The target is effector-associated constant component EACC1 from Nocardia, possibly a single domain of it: MREQMEFTVVEVGADPERLSWDSDLLLAELRELDFDDIGRPTGGPASARTRAGDVTAVASIIAIVSSPAVTQAAIEVVKSWLTRRDHGVVRVKLDDDEIEIPVASTDEKRKLLAAFLARHRAPNHGKT

The starting design is a 94-residue minibinder: SPEEDYQANLALALMARDNLKEWLEAGLKTQGAMNMIKELVTIMYNLMIEMGLATPEIYELTRRVHKAKDFDEQKEAAEKFIKAVEEEIEKHEQ

Predicted starting complex, target first:
């Protein structure tokens, strides 16, 4: 079954030209995979301002995929590419779904994740 | 070091798995509870990617949890997800 994957590269503090260049490297790596089709939407990267006033640059890559193995390989490529950067995220969308792939974890980020998990336990409403 | 990173990610994945099991056992069918189950599965999946243990099956189960139309469907997918994750970790530990 064919599905559309959209990779949206989001980077706070980047300008569109730099992000376009960096995302071309990601596209080149993804092109080594056996997608049915892959490329960019027209118009190149765009910028958006967050409510906190930060400037966010966005670049998208669109692919057509028919194999879960290729889908998983693409996610691994995105993760590897993100580990070579200081920060940023890639949002991976499959048709109606969206999965956000973060920059590689650090000890600080792991501590925040552990605190999140400790805070979000199921209510104990039958097991007191 | 790479081994320290793996062990730290594994500890977090097992914490998330325990939380996920608790939410599934609680059986809350609110949108908030179903969203938490989605978040926990996504957290575990991303940790499996970082550990080098993500597979196409685990990816498909992650997607199934997110696309589930009700709690019964979500729970079935999430339980299969937990089993697949545990099996991959066990294989790697041998």
């Amino acid at each position: 079954m064919r599905e559309q994957m959209e990779f949206t590269v989001v980077e706070v503090g980047a300008d569109p030209e730099r992000l376009s260049w960096d995302s071309d490297l990601l596209l080149a790596e993804l092109r080594e995979l056996d997608f049915d089709d892959i490329g960019r939407p027209t118009g190149g990267p765009a910028s958006a301002r967050t409510r906190a006033g930060d400037v966010t640059a966005v670049a998208s890559i669109i692919a057509i995929v028919s194999s879960p193995a290729v889908t998983q390989a693409a996610i691994e490529v995105v993760k590897s590419w993100l580990t070579r950067r200081d920060h940023g995220v890639v949002r991976v969308k499959l048709d109606d779904d969206e999965i956000e792939i973060p920059v590689a974890s650090t000890d600080e980020k792991r501590k925040l994740l552990a605190a999140f998990l400790a805070r979000h336990r199921a209510p104990n409403h039958g097991k007191t | 070091s790479p081994e320290e990173d793996y062990q730290a990610n594994l500890a977090l994945a097992l914490m998330a798995r325990d939380n996920l099991k608790e939410w599934l056992e609680a059986g809350l069918k609110t949108q908030g509870a179903m969203n938490m189950i989605k978040e926990l599965v996504t957290i575990m999946y991303n940790l499996m990617i970082e550990m080098g243990l993500a597979t196409p099956e685990i990816y498909e189960l992650t997607r199934r949890v997110h696309k589930a139309k009700d709690f019964d469907e979500q729970k079935e997918a999430a339980e299969k997800f937990i089993k697949a994750v545990e099996e991959e970790i066990e294989k790697h530990e041998q």

The binder's first helix lies along target Arg110, Leu113, Ala114 and Leu117 and reaches the loop from His120 to Pro123. Its second helix meets target Leu113 and Phe116, and its third lies near target Thr71 and Ile75. All structures and binding effects here are computed predictions, not measurements. Each candidate is compared with the reference, the best design so far.

## Candidate 1: Tyr59Lys

Binder Tyr59, in helix 3, packs against target Thr71, Ile75 and Leu94. For the binder carrying Tyr59Lys, predicted association is strongly favored over the starting design, and this becomes the reference.

Lys59 forms a salt bridge with target Asp15 and lies against Trp21. Binder Thr42, Thr62 and Arg63 gain contacts with target Leu25, Trp21 and Glu17, respectively. Helix 3 thus faces a different patch, which probably suits lysine's long hydrocarbon stem and positive tip.

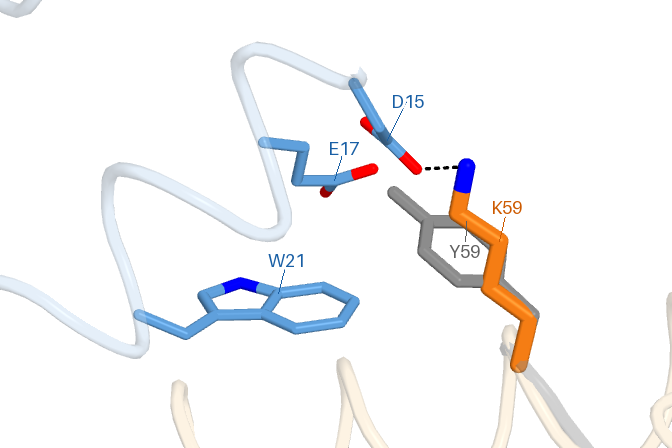
Tyr59Lys near target Asp15, Glu17 and Trp21, with the old binder laid onto the new pose; old side chains are gray, new ones orange and target residues blue. The close-ups each come from a single predicted structure, whose polar contacts are dashed; only those that persist from model to model count as bonds in the text.

## Candidate 2: Leu12Glu

Binder Leu12, in helix 1, rests on target Arg110, Leu113 and Ala114. The replacement is predicted to be neutral for affinity and is not kept.

Glu12 loses target Ala114 but still packs on Leu113 and Arg110, forming a salt bridge with the latter. The charge pair may offset the lost hydrophobic contact.

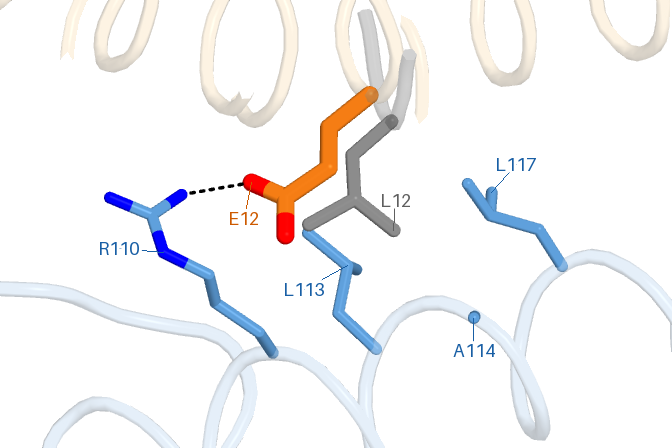
Leu12Glu with target Arg110, Leu113, Ala114 and Leu117.

## Candidate 3: Glu39His

Binder Glu39, in helix 2, forms salt bridges with target Arg84 and Arg85 and packs on Phe116, although it sits near the like charge of Glu29. With histidine, modelled binding deteriorates, and the reference stands.

His39 touches target Leu25 and Glu29 but makes neither bridge. Pairing with the arginines apparently outweighs the nearby repulsion.

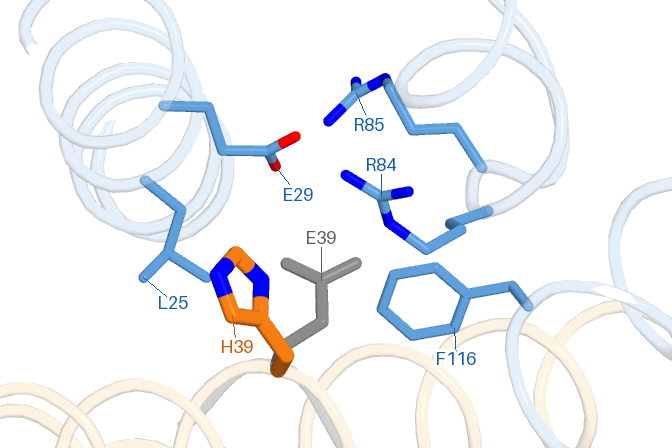
Glu39His with target Leu25, Glu29, Arg84, Arg85 and Phe116.

## Candidate 4: Glu22Gln

Binder Glu22, in helix 1, pairs with target Arg121. Glutamine seems not to matter for predicted binding and is not adopted.

Gln22 only grazes target Arg121 and Ala122, so this salt bridge appears dispensable when a similar polar side chain remains.

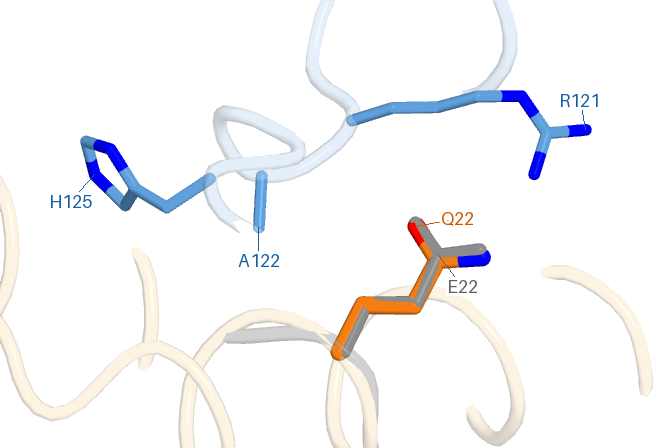
Glu22Gln with target Arg121, Ala122 and His125.

## Candidate 5: Leu12Gly, Lys38Glu and Leu40Val

Binder Leu12 rests on target Arg110, Leu113 and Ala114. In helix 2, Lys38 lies against target Leu25 and Leu40 brushes Leu117. Introduced into the reference, these replacements produce a large loss in computed binding and are discarded.

No reliable pose emerges. Glycine removes a packing side chain and tends to destabilize helices, but the three effects cannot be separated.

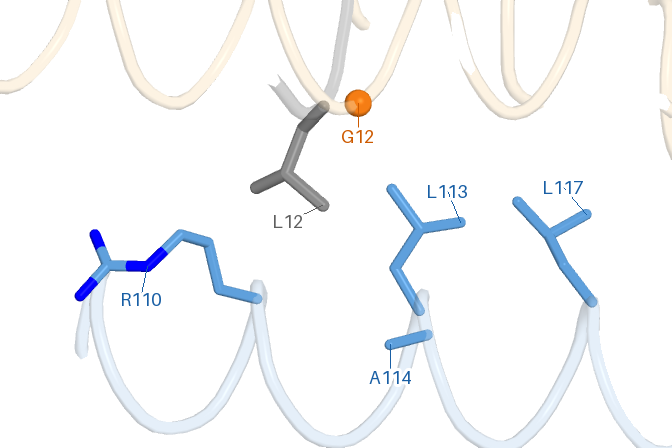
Leu12Gly with target Arg110, Leu113, Ala114 and Leu117.

## Candidate 6: Asn46Asp

Binder Asn46, in helix 2, hydrogen-bonds to target Arg18 and packs on Asp86. Taken alone, the Asn46Asp variant is predicted to bind more tightly, and it becomes the reference.

Asp46 forms a salt bridge with target Arg18. Adding charge without changing size probably strengthens the existing pairing, even though binder Thr42 and Tyr45 lose contact with target Leu25 and Arg18, respectively.

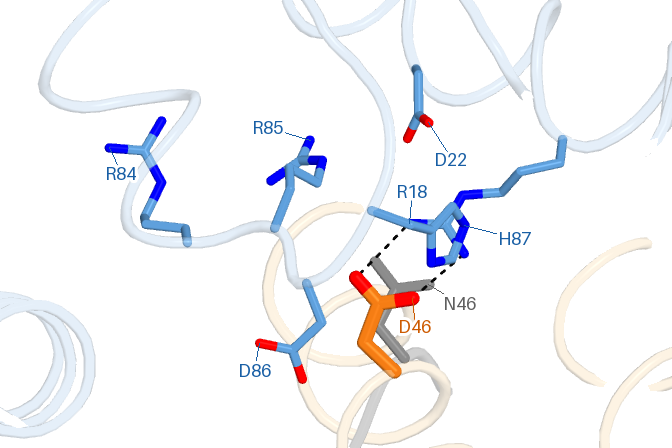
Asn46Asp with target Arg18, Asp22 and Arg84 through His87.

## Candidate 7: Lys80Glu

Binder Lys80, in helix 4, makes no lasting contact with the target. For the binder carrying Lys80Glu, predicted association is on par with the reference, which is retained.

Glu80 also stays clear of the target, which likely explains why reversing the charge matters little.

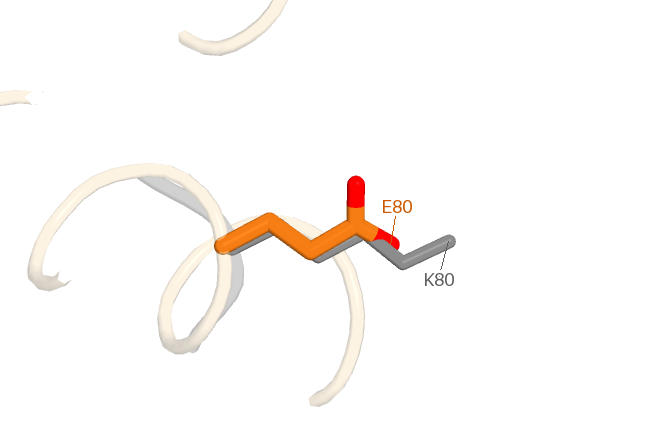
Lys80Glu, with no target residue near enough to draw.

## Candidate 8: Asn9Tyr, Lys38Arg and Arg63Asp

Binder Asn9, in helix 1, hydrogen-bonds to target Arg110, and Lys38 packs on target Leu25. Arg63, in helix 3, lies against target Trp21 and Glu17, forming a salt bridge with the latter. Together the replacements enhance predicted affinity, and all three enter the reference.

Tyr9 keeps the hydrogen bond and adds packing on target Arg110, while Arg38 only skims Leu25. Asp63 still touches both target residues, trading the salt bridge for a hydrogen bond to Trp21. Binder Leu47 also gains target Leu113. Any of these changes could contribute.

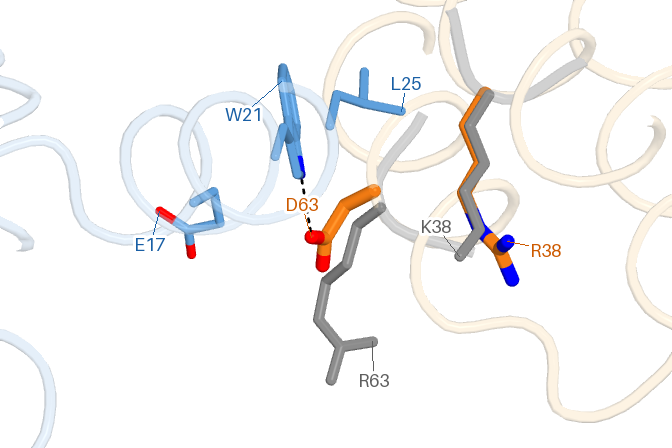
Arg63Asp and Lys38Arg with target Glu17, Trp21 and Leu25.

## Candidate 9: Ala16Gly, Ile43Val and Tyr45Phe

Binder Ala16, in helix 1, packs on target Leu117. In helix 2, Ile43 packs on target Leu113 and Phe116, and Tyr45 on Trp21. With all three trimmed, modelled binding deteriorates sharply, and the reference stands.

Gly16 scarcely reaches target Leu117, Val43 shifts to Arg84, and Phe45 has no stable partner. Binder Met36, Asp46 and Leu47 also lose contacts. The combined trimming probably loosens the fit, though no single replacement can be blamed.

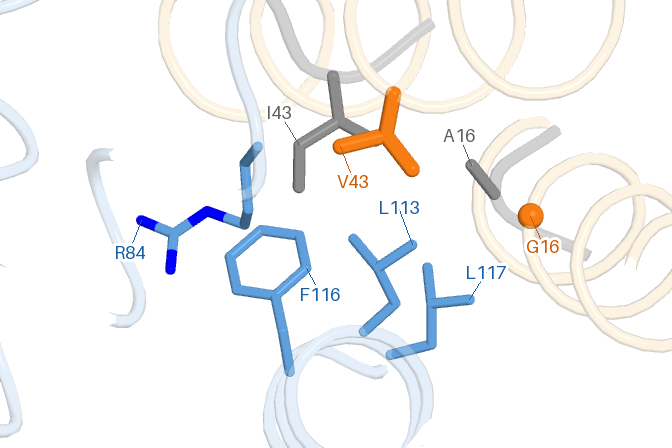
Ile43Val and Ala16Gly with target Arg84, Leu113, Phe116 and Leu117.

## Candidate 10: Asn35Ala

Binder Asn35, in helix 2, lightly touches target Leu25 and Ala28. Alanine seems to hurt predicted binding greatly and is not kept.

Ala35 makes no steady contact, binder Tyr45 leaves target Trp21, and the bridge from binder Asp46 to target Arg18 disappears. Helix 2 may shift, but the faint original contacts do not explain so large an effect.

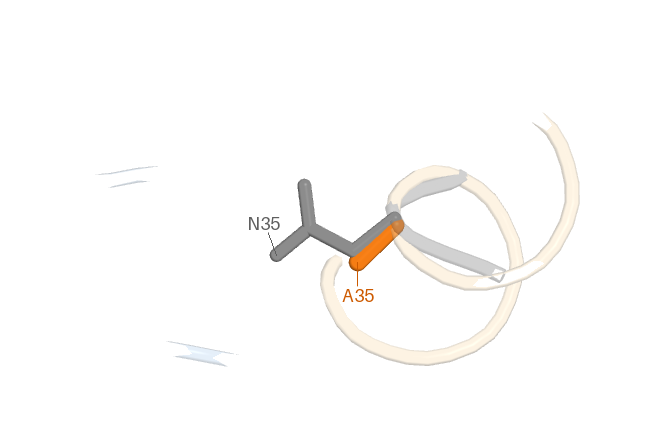
Asn35Ala, with the old binder laid onto the new pose and no target residue near enough to draw.

## Candidate 11: Glu39Ile

Binder Glu39 bridges target Arg84 and Arg85 and packs on Phe116. Introduced into the reference, Glu39Ile produces a loss in computed binding and is set aside.

Ile39 packs on target Leu25 and Phe116, but hydrophobic contact apparently cannot replace the charge pairs.

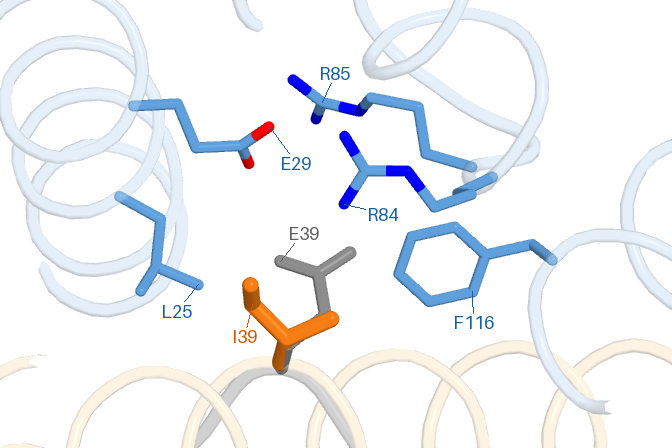
Glu39Ile with target Leu25, Glu29, Arg84, Arg85 and Phe116.

## Candidate 12: Leu12Tyr

Binder Leu12 sits against target Arg110, Leu113 and Ala114. Taken alone, the Leu12Tyr variant is expected to bind far less tightly, so leucine stays.

Tyr12 touches the same residues, but binder Tyr9 loses its hydrogen bond and packing with target Arg110. Since glutamate was tolerated in an earlier reference, the trouble may be the ring's bulk.

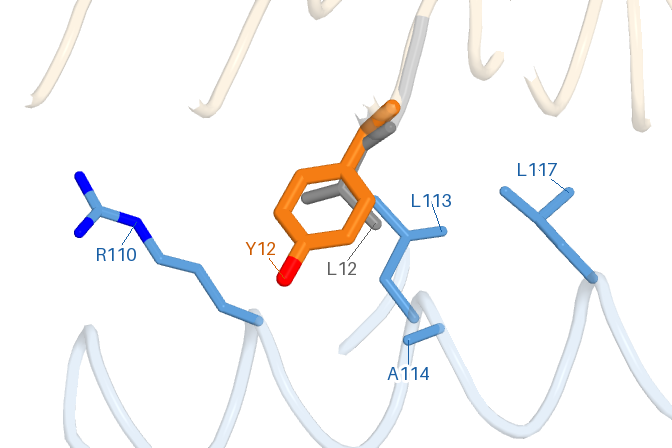
Leu12Tyr with target Arg110, Leu113, Ala114 and Leu117.

## Candidate 13: Ile49Met

Binder Ile49, in helix 2, just reaches target His87. For the binder carrying Ile49Met, predicted association matches the reference, which is retained.

Met49 makes the same glancing contact, suggesting a peripheral position.

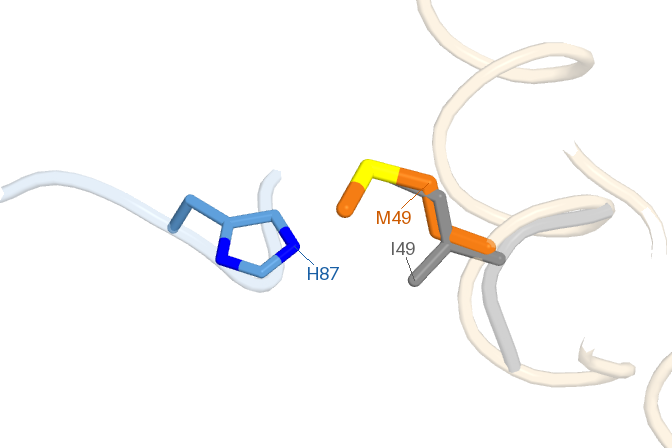
Ile49Met with target His87.

## Candidate 14: Met15Arg

Binder Met15, in helix 1, covers target Ala114 and Leu117. The replacement greatly reduces predicted affinity and is dropped.

Arg15 packs on target Ala114 and hydrogen-bonds to its backbone but leaves Leu117. Binder Tyr45 and Asp46 also lose target Trp21 and Arg18, respectively. A charged group probably suits this hydrophobic patch poorly.

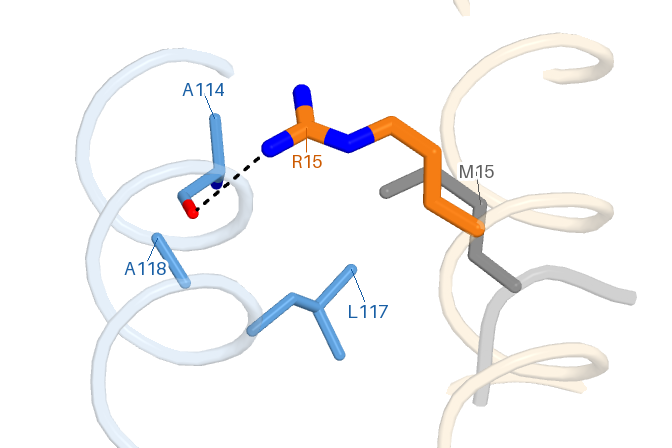
Met15Arg with target Ala114, Leu117 and Ala118.

## Candidate 15: Glu50Asp

Binder Glu50, in helix 2, lies against target Asp86 despite their like charges. With aspartate, modelled binding holds steady, and the reference is unchanged.

Asp50 loses the packing but remains near target Asp86, so any repulsion presumably persists.

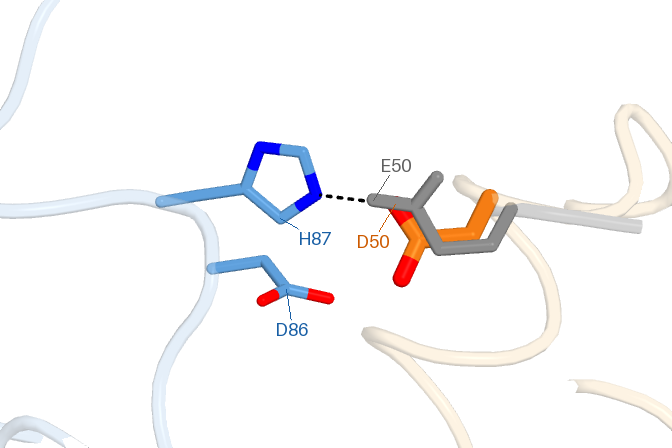
Glu50Asp with target Asp86 and His87.

## Candidate 16: Glu39Gln

Binder Glu39 pairs with target Arg84 and Arg85 and touches Phe116. Glutamine seems to hurt predicted binding severely and is not adopted.

Gln39 hydrogen-bonds to target Arg84 and packs on Leu25, while binder Lys59 loses target Trp21. Glutamine has nearly glutamate's shape, so this result, with those for histidine and isoleucine, points to a need for negative charge.

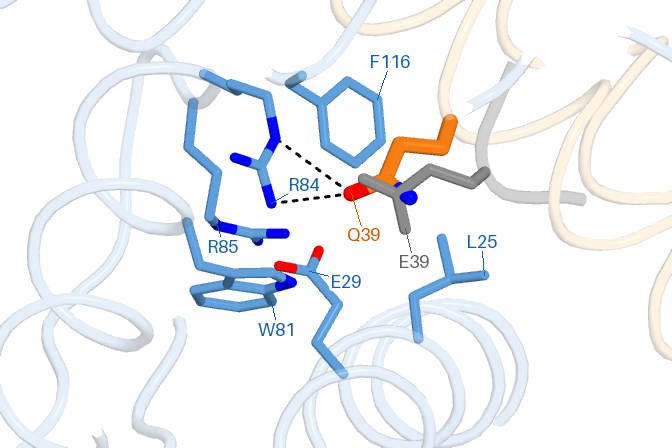
Glu39Gln with target Leu25, Glu29, Trp81, Arg84, Arg85 and Phe116.

## Candidate 17: Glu22Met

Binder Glu22 forms a salt bridge with target Arg121. Introduced into the reference, Glu22Met produces a large loss in computed binding and is discarded.

The pose becomes uncertain. Lost charge alone is an unlikely cause, because glutamine was tolerated earlier; the position may instead need polarity.

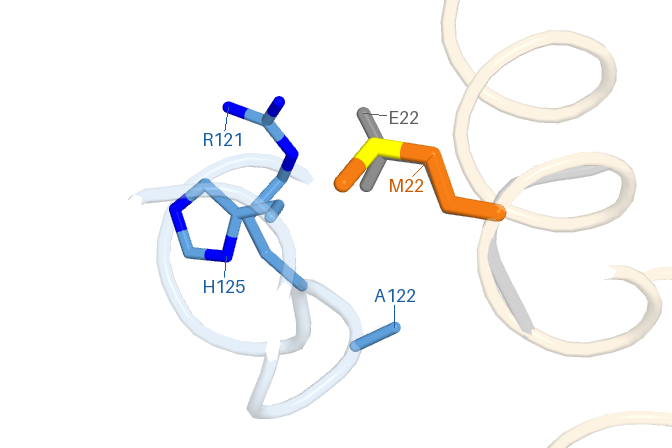
Glu22Met laid onto the earlier design's pose, with target Arg121, Ala122 and His125.

## Candidate 18: Asn19Phe, Trp23Tyr and Ala26Thr

In helix 1, binder Asn19 and Trp23 hydrogen-bond to the backbone of target Leu117 and His120, respectively. Trp23 also packs along target Arg121 to Pro123, and Ala26 brushes Ala122. This variant is expected to bind far less tightly and is not kept.

No dependable pose is found. Phenylalanine cannot make asparagine's hydrogen bond, and tyrosine may cover the loop less well, but neither effect is isolated.

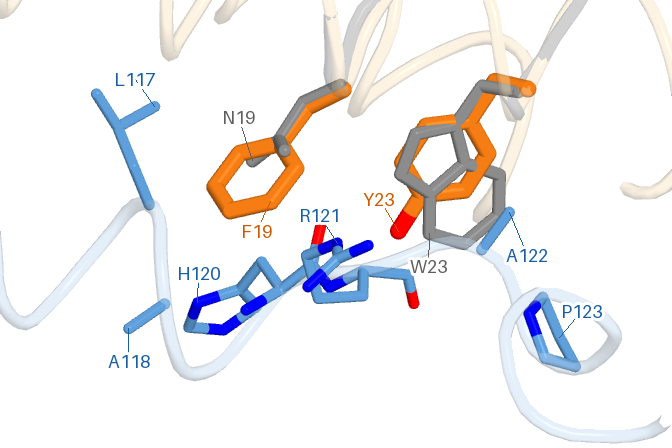
Trp23Tyr and Asn19Phe laid onto the earlier design's pose, with target Leu117, Ala118 and His120 through Pro123.

## Candidate 19: Tyr9Glu, Met36Glu and His66Trp

Binder Tyr9 packs on and hydrogen-bonds to target Arg110. Met36, in helix 2, rests on target Phe116 and His120, and His66, in helix 3, on Trp21 and Leu25. For the binder carrying all three replacements, predicted association is strongly disfavored, and the reference stands.

Glu9 forms a salt bridge with target Arg110, Glu36 hydrogen-bonds to His120 but leaves Phe116, and Trp66 adds contact with Asp22. Binder Lys59 loses target Asp15 and Trp21, and binder Tyr45 also loses Trp21. These losses may outweigh the gains, though the responsible replacement is unknown.

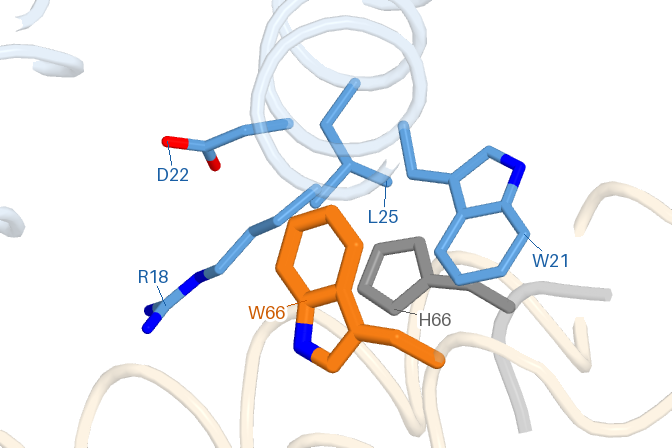
His66Trp with target Arg18, Trp21, Asp22 and Leu25.

## The resulting design

The best design is candidate 8, which carries Asn9Tyr, Lys38Arg, Asn46Asp, Tyr59Lys and Arg63Asp: SPEEDYQAYLALALMARDNLKEWLEAGLKTQGAMNMIRELVTIMYDLMIEMGLATPEIKELTDRVHKAKDFDEQKEAAEKFIKAVEEEIEKHEQ

It is predicted to bind far better than the starting design, with a confidently modelled interface.

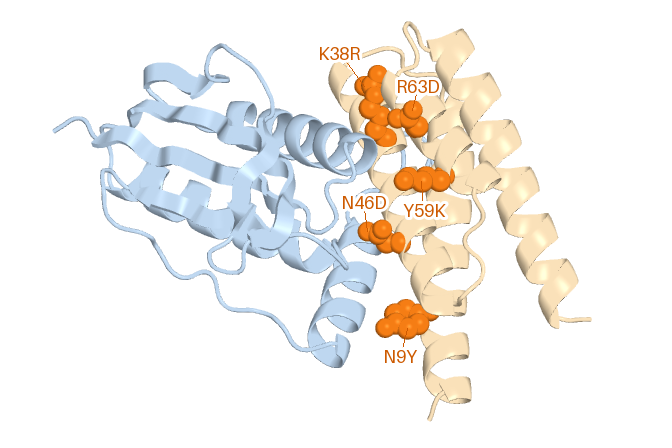
The final complex, with the target pale blue, the binder pale orange and side chains that differ from the start as orange spheres.

The predictions favor a hydrophobic center flanked by matched charges. Binder Leu12, Met15, Ala16, Met36, Ile43 and Leu47 cover target Leu113, Ala114, Phe116 and Leu117. Binder Tyr9 meets target Arg110, while Asn19 and Trp23 hold the target backbone at Leu117 and His120; these three were varied only in combinations.

Among charges, the predictions favor binder Glu39 against target Arg84 and Arg85, Asp46 against Arg18, and Lys59 against Asp15. Binder Tyr45, Lys59, Thr62, Asp63 and His66 surround target Trp21. Binder positions 49, 50 and 80 tolerate the replacements tried.

The predictions argue against removing the charge at binder position 39, a bulky ring at 12, arginine at 15, alanine at 35, methionine in place of a polar residue at 22, and trimming several packing side chains at once.